A tyrosine, with an arginine as its next neighbour, sits on a helix of our target, a cyclic nucleotide-binding domain-containing protein from Bacilli. The binder is a helical minibinder of 63 residues.

Target sequence: MKKIRDTQQLAAYVEQHDLQNYMDADILTMASLQSFQKEEHLIQTGTTSDYLYFLVEGSVMVYSYPSDTQNICIDFATPATPLGEASSLWGLLPKSSVKAVTDCLCVSIPLNQYRSTLQQDVRFLQNICQLLSYRLNSGVNLANSLTEPVETRLAKFILTHQEQGKFSFRLTTCASILNVSYRHLLRTITNFRDAQILEKQKSYYLIRDLKALEELAENLSHSLG

Starting binder sequence: SLTPREFLELIVRRGENDPNLSPEAVRAMKEMLDAYIDGEVTEDDVDEFKDDLKDEFGFDADQ

The two are predicted to dock like this:
Amino acid sequence: MKKIRDTQQLAAYVEQHDLQNYMDADILTMASLQSFQKEEHLIQTGTTSDYLYFLVEGSVMVYSYPSDTQNICIDFATPATPLGEASSLWGLLPKSSVKAVTDCLCVSIPLNQYRSTLQQDVRFLQNICQLLSYRLNSGVNLANSLTEPVETRLAKFILTHQEQGKFSFRLTTCASILNVSYRHLLRTITNFRDAQILEKQKSYYLIRDLKALEELAENLSHSLG
Amino acid sequence: SLTPREFLELIVRRGENDPNLSPEAVRAMKEMLDAYIDGEVTEDDVDEFKDDLKDEFGFDADQ
Repeated sequence: MKKIRDTQQLAAYVEQHDLQNYMDADILTMASLQSFQKEEHLIQTGTTSDYLYFLVEGSVMVYSYPSDTQNICIDFATPATPLGEASSLWGLLPKSSVKAVTDCLCVSIPLNQYRSTLQQDVRFLQNICQLLSYRLNSGVNLANSLTEPVETRLAKFILTHQEQGKFSFRLTTCASILNVSYRHLLRTITNFRDAQILEKQKSYYLIRDLKALEELAENLSHSLG
Repeated sequence: SLTPREFLELIVRRGENDPNLSPEAVRAMKEMLDAYIDGEVTEDDVDEFKDDLKDEFGFDADQ
């Protein structure tokens, strides 16, 4: 983690993502910019975290350890979103880890100084309660979605993260985010290519049949063969 | 030159002994090896996997 001492850059990210709307307290008086390299942890299970983060650039994976040999991805988060809201904000040890999937920037608030200020800010608490409610309900949806075919889960992920019909995630990252073995993901991608739904390019997959991909994502009875 | 199976066995061994390589990468290597042994993936899939290891985990399989 590196602290960035550029107050103009901090103010630009706060404005761009409307982060002041999260709270009545002046966020610029409490926050600093922090950068994280790809693969760095923002939050580690069982270790105290000193900050509330707002992710403003890059993407992170939230995961847990059901065993010392396998991780389960709970969430894949993109800007703008709070991180540490369910643990560090309340002085609790994290039950999950947060890892940078790309290089990331966060607007970070030191909790040793400002935890009480945030916990007494009614606007902040209302926003955090709504976020916690959404994430609780998303956890229910995650549990249900794990019963869905891998084809459906992959189709949803591609549709969510494609840009102009191009899907650029590495398959190893995709397998981690979707909680599938690399072997099963590779087989599913091959099936999508054979069905002419995706076409492999050098650095991305091109969506060739958007309708078929959308039908798979809706879990409609669309046979791949 | 190594066969795809010999190559996959080598990188699993190297990955298990690399303290800087993530557990996710080592699991992917083992799964690719098992998939190759079981006839579920091709040599082209192994070659694409080399690129994934380099680009995602910084692991140069050719070293």

Every structure and every effect on binding here is computed, not measured. Mutations are always in the binder, and each mutant is made from and compared with the template, the best design so far. The first template is the starting binder, which cannot be placed reliably on the target.

## Mutant 1

What happens to binding with A to N at position 35 in helix 2, plus D to A at 45, D to E at 52 and F to Y at 57 in helix 3?

Predicted binding is impaired, and the template stays. Neither design has a trustworthy pose, so contacts cannot explain the difference.

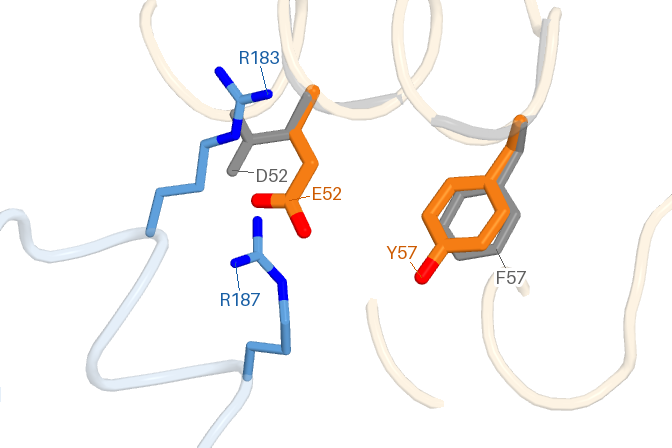
D to E at position 52 and F to Y at 57, with old side chains (gray) overlaid on new (orange) and target R183 and R187 in blue. Each close-up shows one of several predicted models, with close polar atoms joined by dashes; the text follows the consensus of the predictions, so the two can differ.

## Mutant 2

How does A to M at position 28, in helix 2, fare against the target compared with the still unplaced template?

It is predicted to fare far better and becomes the template. The binder now has a defined pose, with M28 resting against target T172 and Y182. Methionine's long, flexible, nonpolar side chain probably fills a space that alanine cannot reach.

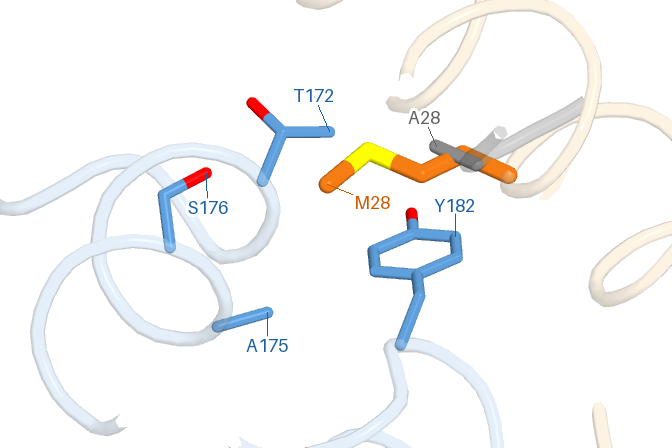
A to M at position 28, with target T172, A175, S176 and Y182.

## Mutant 3

Binder D52, in helix 3, lies against target R170 and T172 and forms a salt bridge with R170. Could D to N at position 52 boost binding?

No, predicted binding drops sharply, and the pose becomes uncertain. Asparagine keeps the shape but removes the charge, which suggests that this particular template depends on an acid here.

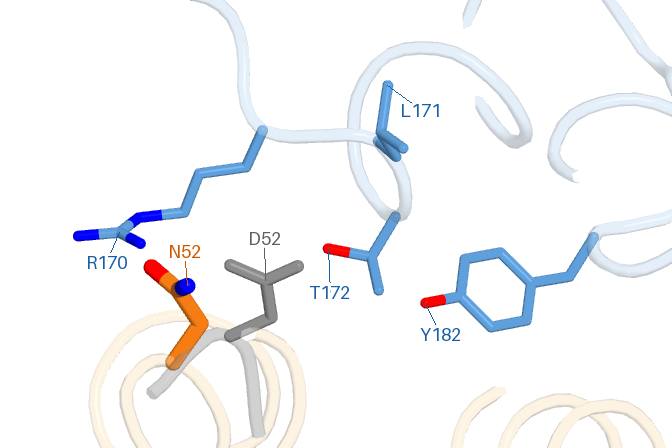
D to N at position 52, overlaid on the template's pose, with target R170, L171 and T172.

## Mutant 4

Binder E40, in the loop between helices 2 and 3, forms salt bridges with target R183 and R187. Does E to I at position 40 make a stronger binder?

No, it is predicted to bind about as well, and E40 stays. I40 nestles against target L186 and R187 and makes a backbone hydrogen bond with T190. Binder D34 gains a backbone hydrogen bond with target R183, while binder A35 and E56 lose touch with target R183 and T173, respectively. The gains may simply offset the losses.

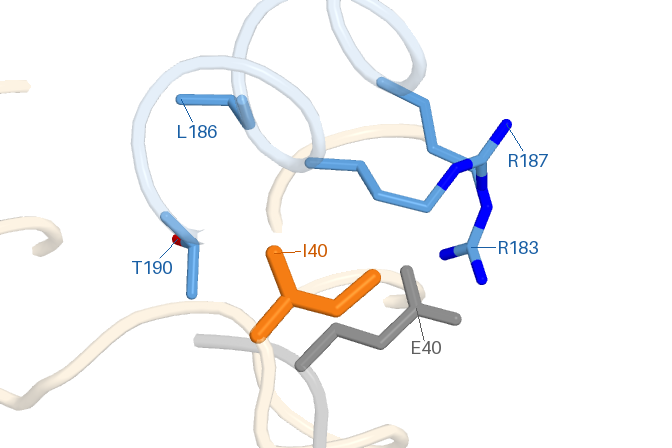
E to I at position 40, with target R183, L186, R187 and T190.

## Mutant 5

Is D to R at position 52, which replaces the acid paired with target R170, harmful or helpful to the complex?

It is predicted to be very harmful, leaving no dependable pose. A long, positive side chain probably repels target R170 and may crowd T172.

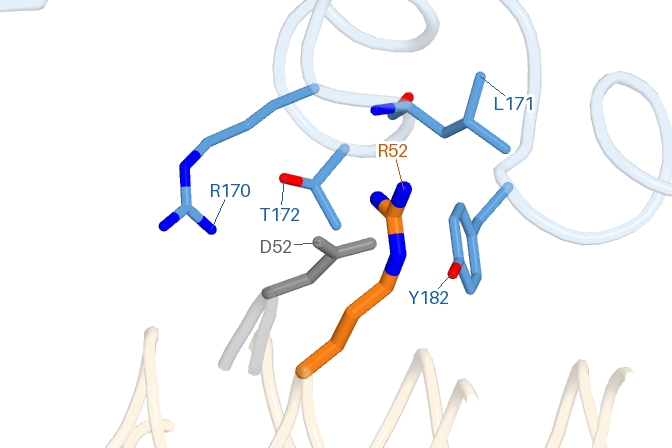
D to R at position 52, with target R170, L171 and T172.

## Mutant 6

Binder E31, in helix 2, sits against target Y182 and R183 and hydrogen-bonds to their backbone. What does E to L at position 31 do to binding?

It severely impairs predicted binding, and the binder can no longer be placed with confidence. Leucine's side chain cannot accept hydrogen bonds from backbone amides, so an anchor is probably lost.

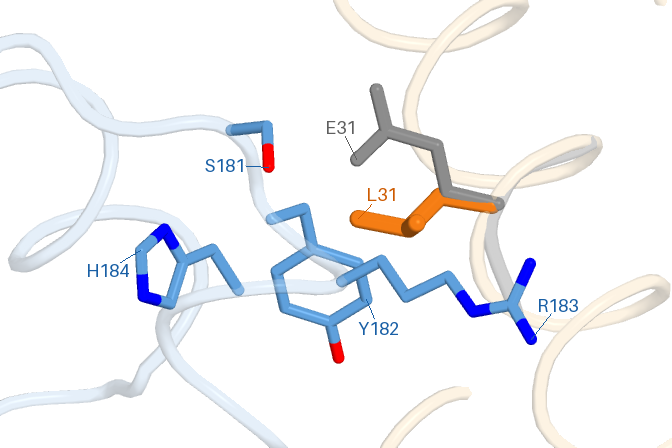
E to L at position 31, overlaid on the template's pose, with target S181, Y182 and R183.

## Mutant 7

Binder F49, in helix 3, presses against target T172 and Y182. How does F to E at position 49 fare relative to the template?

It fares worse in the prediction. E49 touches target L171 and hydrogen-bonds to Y182. Binder E48 switches its salt bridge from target K200 to R193, binder D45 hydrogen-bonds to target T190, and binder E40 settles against target R187. Binder D52, however, loses its salt bridge to target R170 and its contact with T172. The new contacts apparently cannot replace the aromatic ring's packing.

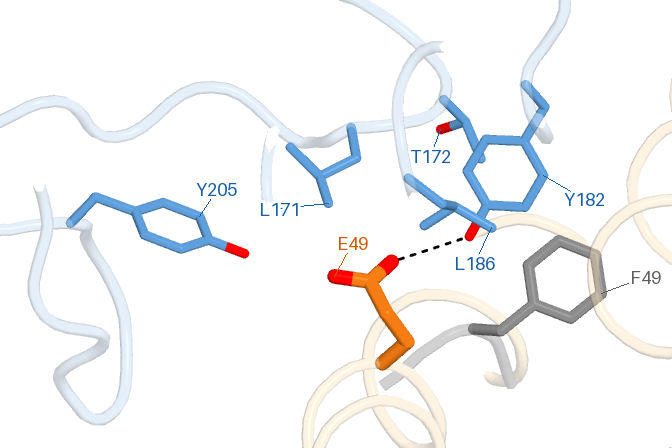
F to E at position 49, with target L171, T172 and Y182.

## Mutant 8

Binder D34, in helix 2, only grazes target R183. Could D to E at position 34 strengthen binding?

No, binding is expected to stay level, so D34 remains. The longer E34 forms a salt bridge with target R183, but may add little because binder D38 and E40 already pair with that arginine.

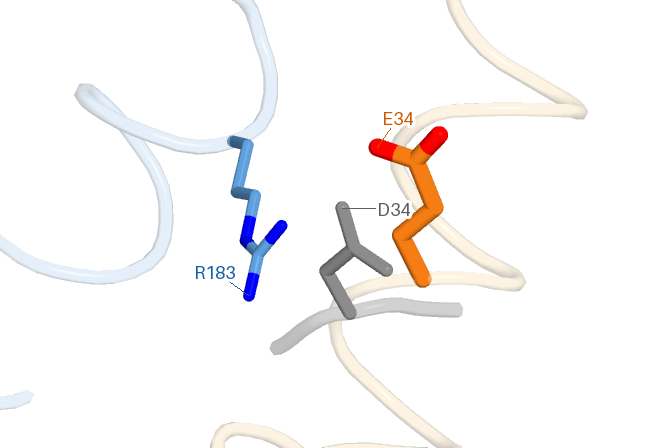
D to E at position 34, with target R183.

## Mutant 9

E to D at position 31 shortens the acid that holds the backbone of target Y182 and R183. Is this mutant a stronger binder?

No, its computed binding is about the same, and E31 is kept. D31 preserves the hydrogen bonds and packing, while binder D34 takes over from A35 against target R183. Set beside the leucine result, this suggests that the carboxylate matters more than the exact length.

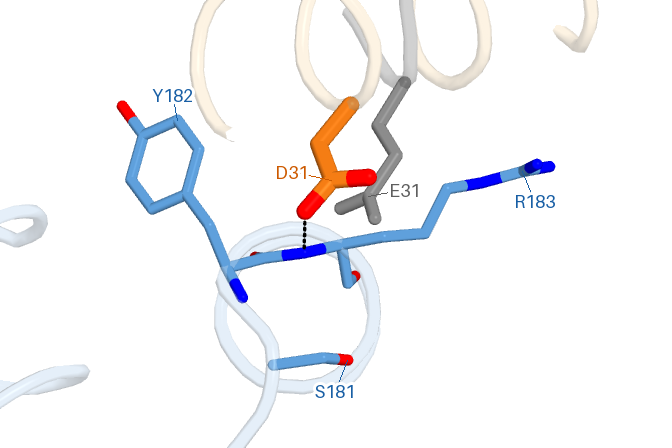
E to D at position 31, with target S181, Y182 and R183.

## Mutant 10

Does E to M at position 40, replacing the loop's partner for target R183 and R187, harm or help the complex?

The prediction is substantial harm, with no reliable pose. Lost salt bridges cannot be the whole reason, since isoleucine is also uncharged and is tolerated. The contacts leave this difference unexplained.

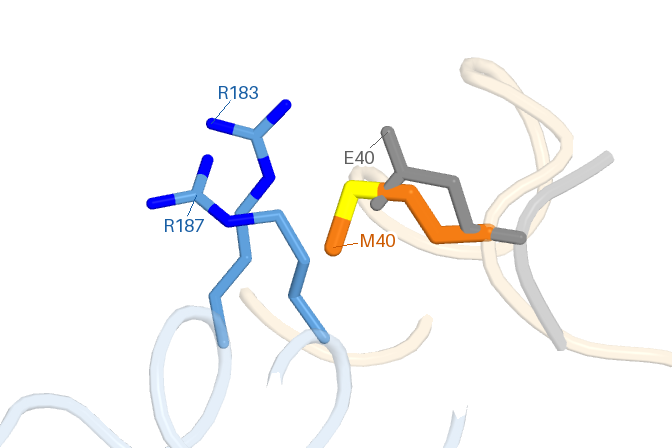
E to M at position 40, with target R183 and R187.

## Mutant 11

Binder E31 holds the backbone of target Y182 and R183, and binder E40 pairs with target R183 and R187. Binder D34 and, in helix 3, D51 just brush target R183 and R170, respectively. What do E to I at position 31, D to E at 34, E to R at 40 and D to S at 51 do together?

They greatly impair modelled binding and leave the pose unresolved. Losing the acid at 31 and bringing a positive charge near target arginines are both plausible causes, but neither is isolated here.

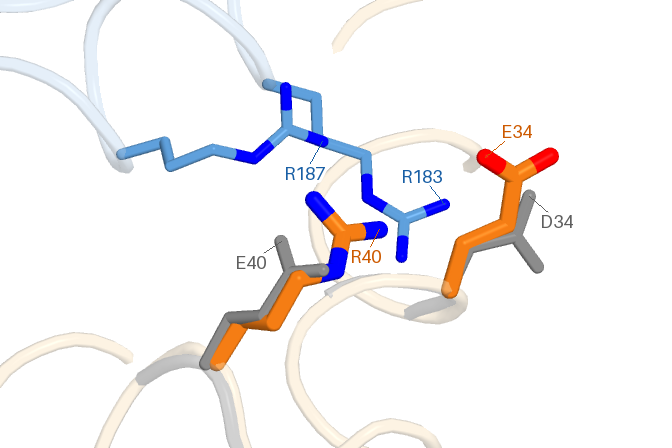
E to R at position 40 and D to E at 34, overlaid on the template's pose, with target R183 and R187.

## Mutant 12

In binder helix 2, E31 grips the target backbone and D38 pairs with target R183. In helix 3, D52 and D55 pair with target R170. How does a mutant fare with E to Y at position 31, D to E at 38, D to N at 52 and D to E at 55?

It is predicted to fare far worse, without a credible pose. Asparagine at 52 is damaging alone on this template, and losing the carboxylate at 31 may add to the harm.

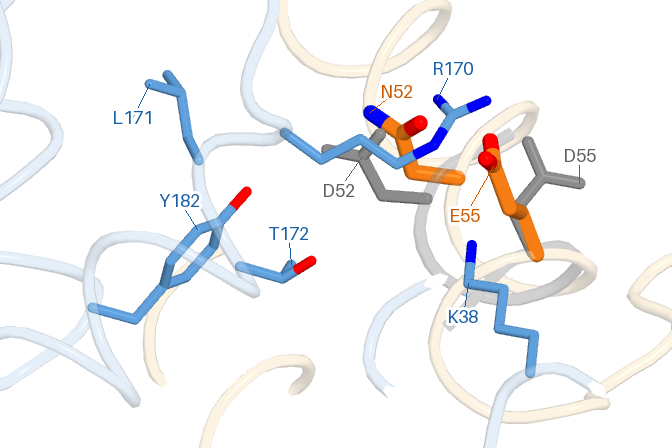
D to N at position 52 and D to E at 55, overlaid on the template's pose, with target K38, R170 and T172.

## Mutant 13

Binder A35 rests on target R183, which binder D34 skims. Binder F49 lies against target T172 and Y182, and binder F57 only just reaches T172. Could D to E at position 34, A to L at 35, F to Q at 49 and F to Q at 57 boost binding?

No, predicted binding falls steeply, and the placement becomes unreliable. Losing the ring at 49 or crowding at 35 could be responsible, though these effects cannot be separated.

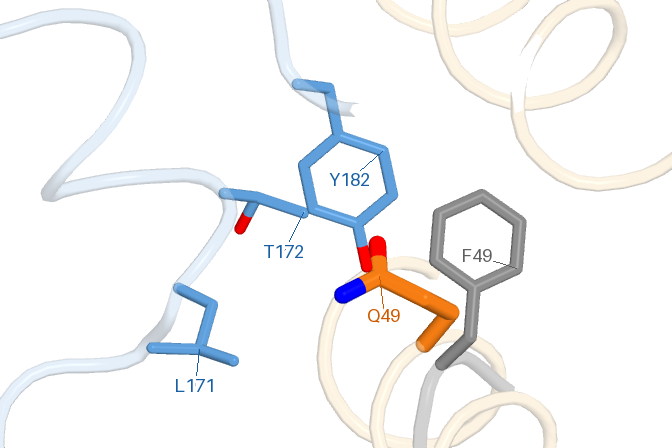
F to Q at position 49, overlaid on the template's pose, with target L171, T172 and Y182.

## Mutant 14

D to E at position 52 lengthens the acid lying against target R170 and T172. Is the result a stronger binder?

No, it is expected to bind about equally, and the template is unchanged. E52 still touches those residues but trades the salt bridge for hydrogen bonds to target T172 and the backbone of L171 and T172. Binder E56 gives up packing against target T173, meets R170 and pairs with target K38, while binder F57 closes on target T172. Hydrogen bonding at 52 thus seems able to stand in for the salt bridge.

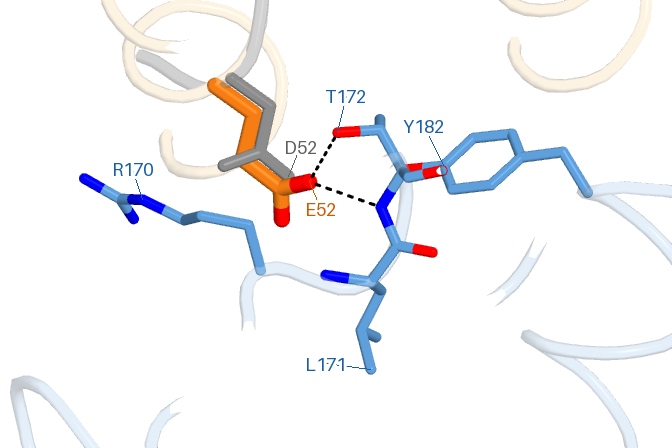
D to E at position 52, with target R170, L171 and T172.

## Mutant 15

Binder D55 leans on target R170, forms a salt bridge with it, and has a backbone hydrogen bond with target K38. Is D to G at position 55 harmful or helpful?

It is predicted to be helpful, and this mutant, carrying M28 and G55, becomes the template. The bond with target K38 survives, but neither binder G55 nor D52 forms a salt bridge with target R170. These contacts do not explain the gain. Perhaps glycine relieves crowding among the acids of helix 3.

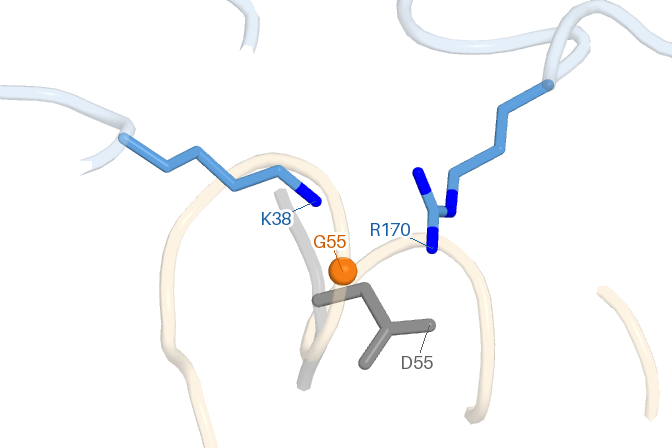
D to G at position 55, with target K38 and R170.

## Mutant 16

Binder M32, in helix 2, contacts target Y182 and L186, and V41 in the binder's loop also meets L186. Binder D52 lies against target R170 and T172. Binder E56, in helix 3, touches target T172, hydrogen-bonds to T173 and sits near the like charge of target E39. What do M to A at position 32, V to A at 41, D to N at 52 and E to D at 56 do to binding?

They enhance predicted binding, and all are carried forward. A32 keeps contact with target Y182, while A41 scarcely reaches target L186. N52 retains its packing and hydrogen-bonds to the backbone of target L171 and T172. D56 pairs with target R170 and hydrogen-bonds to T172 and T173.

The shorter acid at 56 may escape repulsion from target E39 and supply the charge that 52 gives up. That could explain why asparagine is now tolerated, but no single mutation can take the credit.

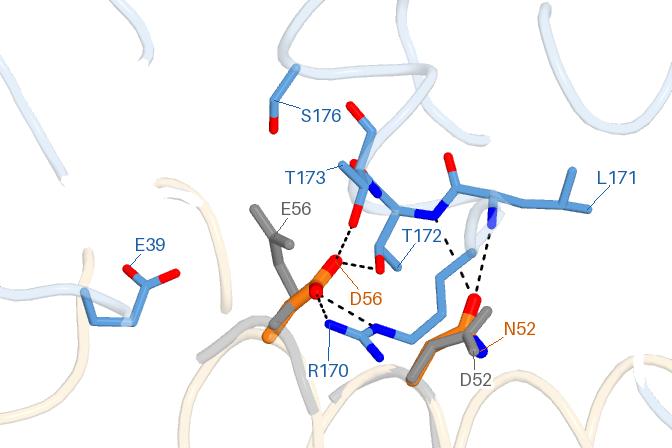
E to D at position 56 and D to N at 52, with target E39, R170, T172 and T173.

## What this target wants

Mutant 16 is the best design overall, predicted to bind far better than the start and with a confident interface. It carries M28, A32, A41, N52, G55 and D56.

Final binder sequence: SLTPREFLELIVRRGENDPNLSPEAVRMMKEALDAYIDGEATEDDVDEFKDNLKGDFGFDADQ

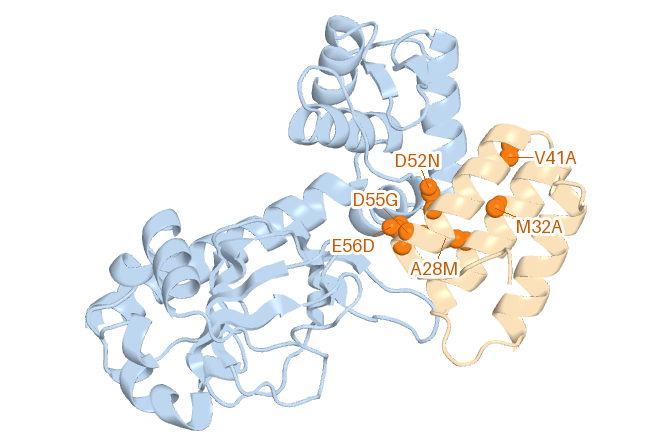
The final complex, with the target pale blue, the binder pale orange and side chains that differ from the start as orange spheres.

The predictions favor large nonpolar side chains against target T172 and Y182, supplied by binder M28 and F49. Beside them, they favor an acid at 31, either E or D, to meet the target backbone at Y182. In helix 3, they favor glycine at 55 and a hydrogen-bonding side chain at 52 accompanied by aspartate at 56.

Around this core, binder acids meet target bases: D38 with R183, E40 with R183 and R187, D45 with R193, and E48 with K200. Adding a salt bridge at 34 brings no predicted gain, and position 40 accepts isoleucine but not methionine.

The predictions argue against alanine at 28, a nonpolar residue at 31, a polar replacement for F49 and arginine at 52. Avoid removing the charge at 52 in isolation, since asparagine there is favored only alongside other mutations.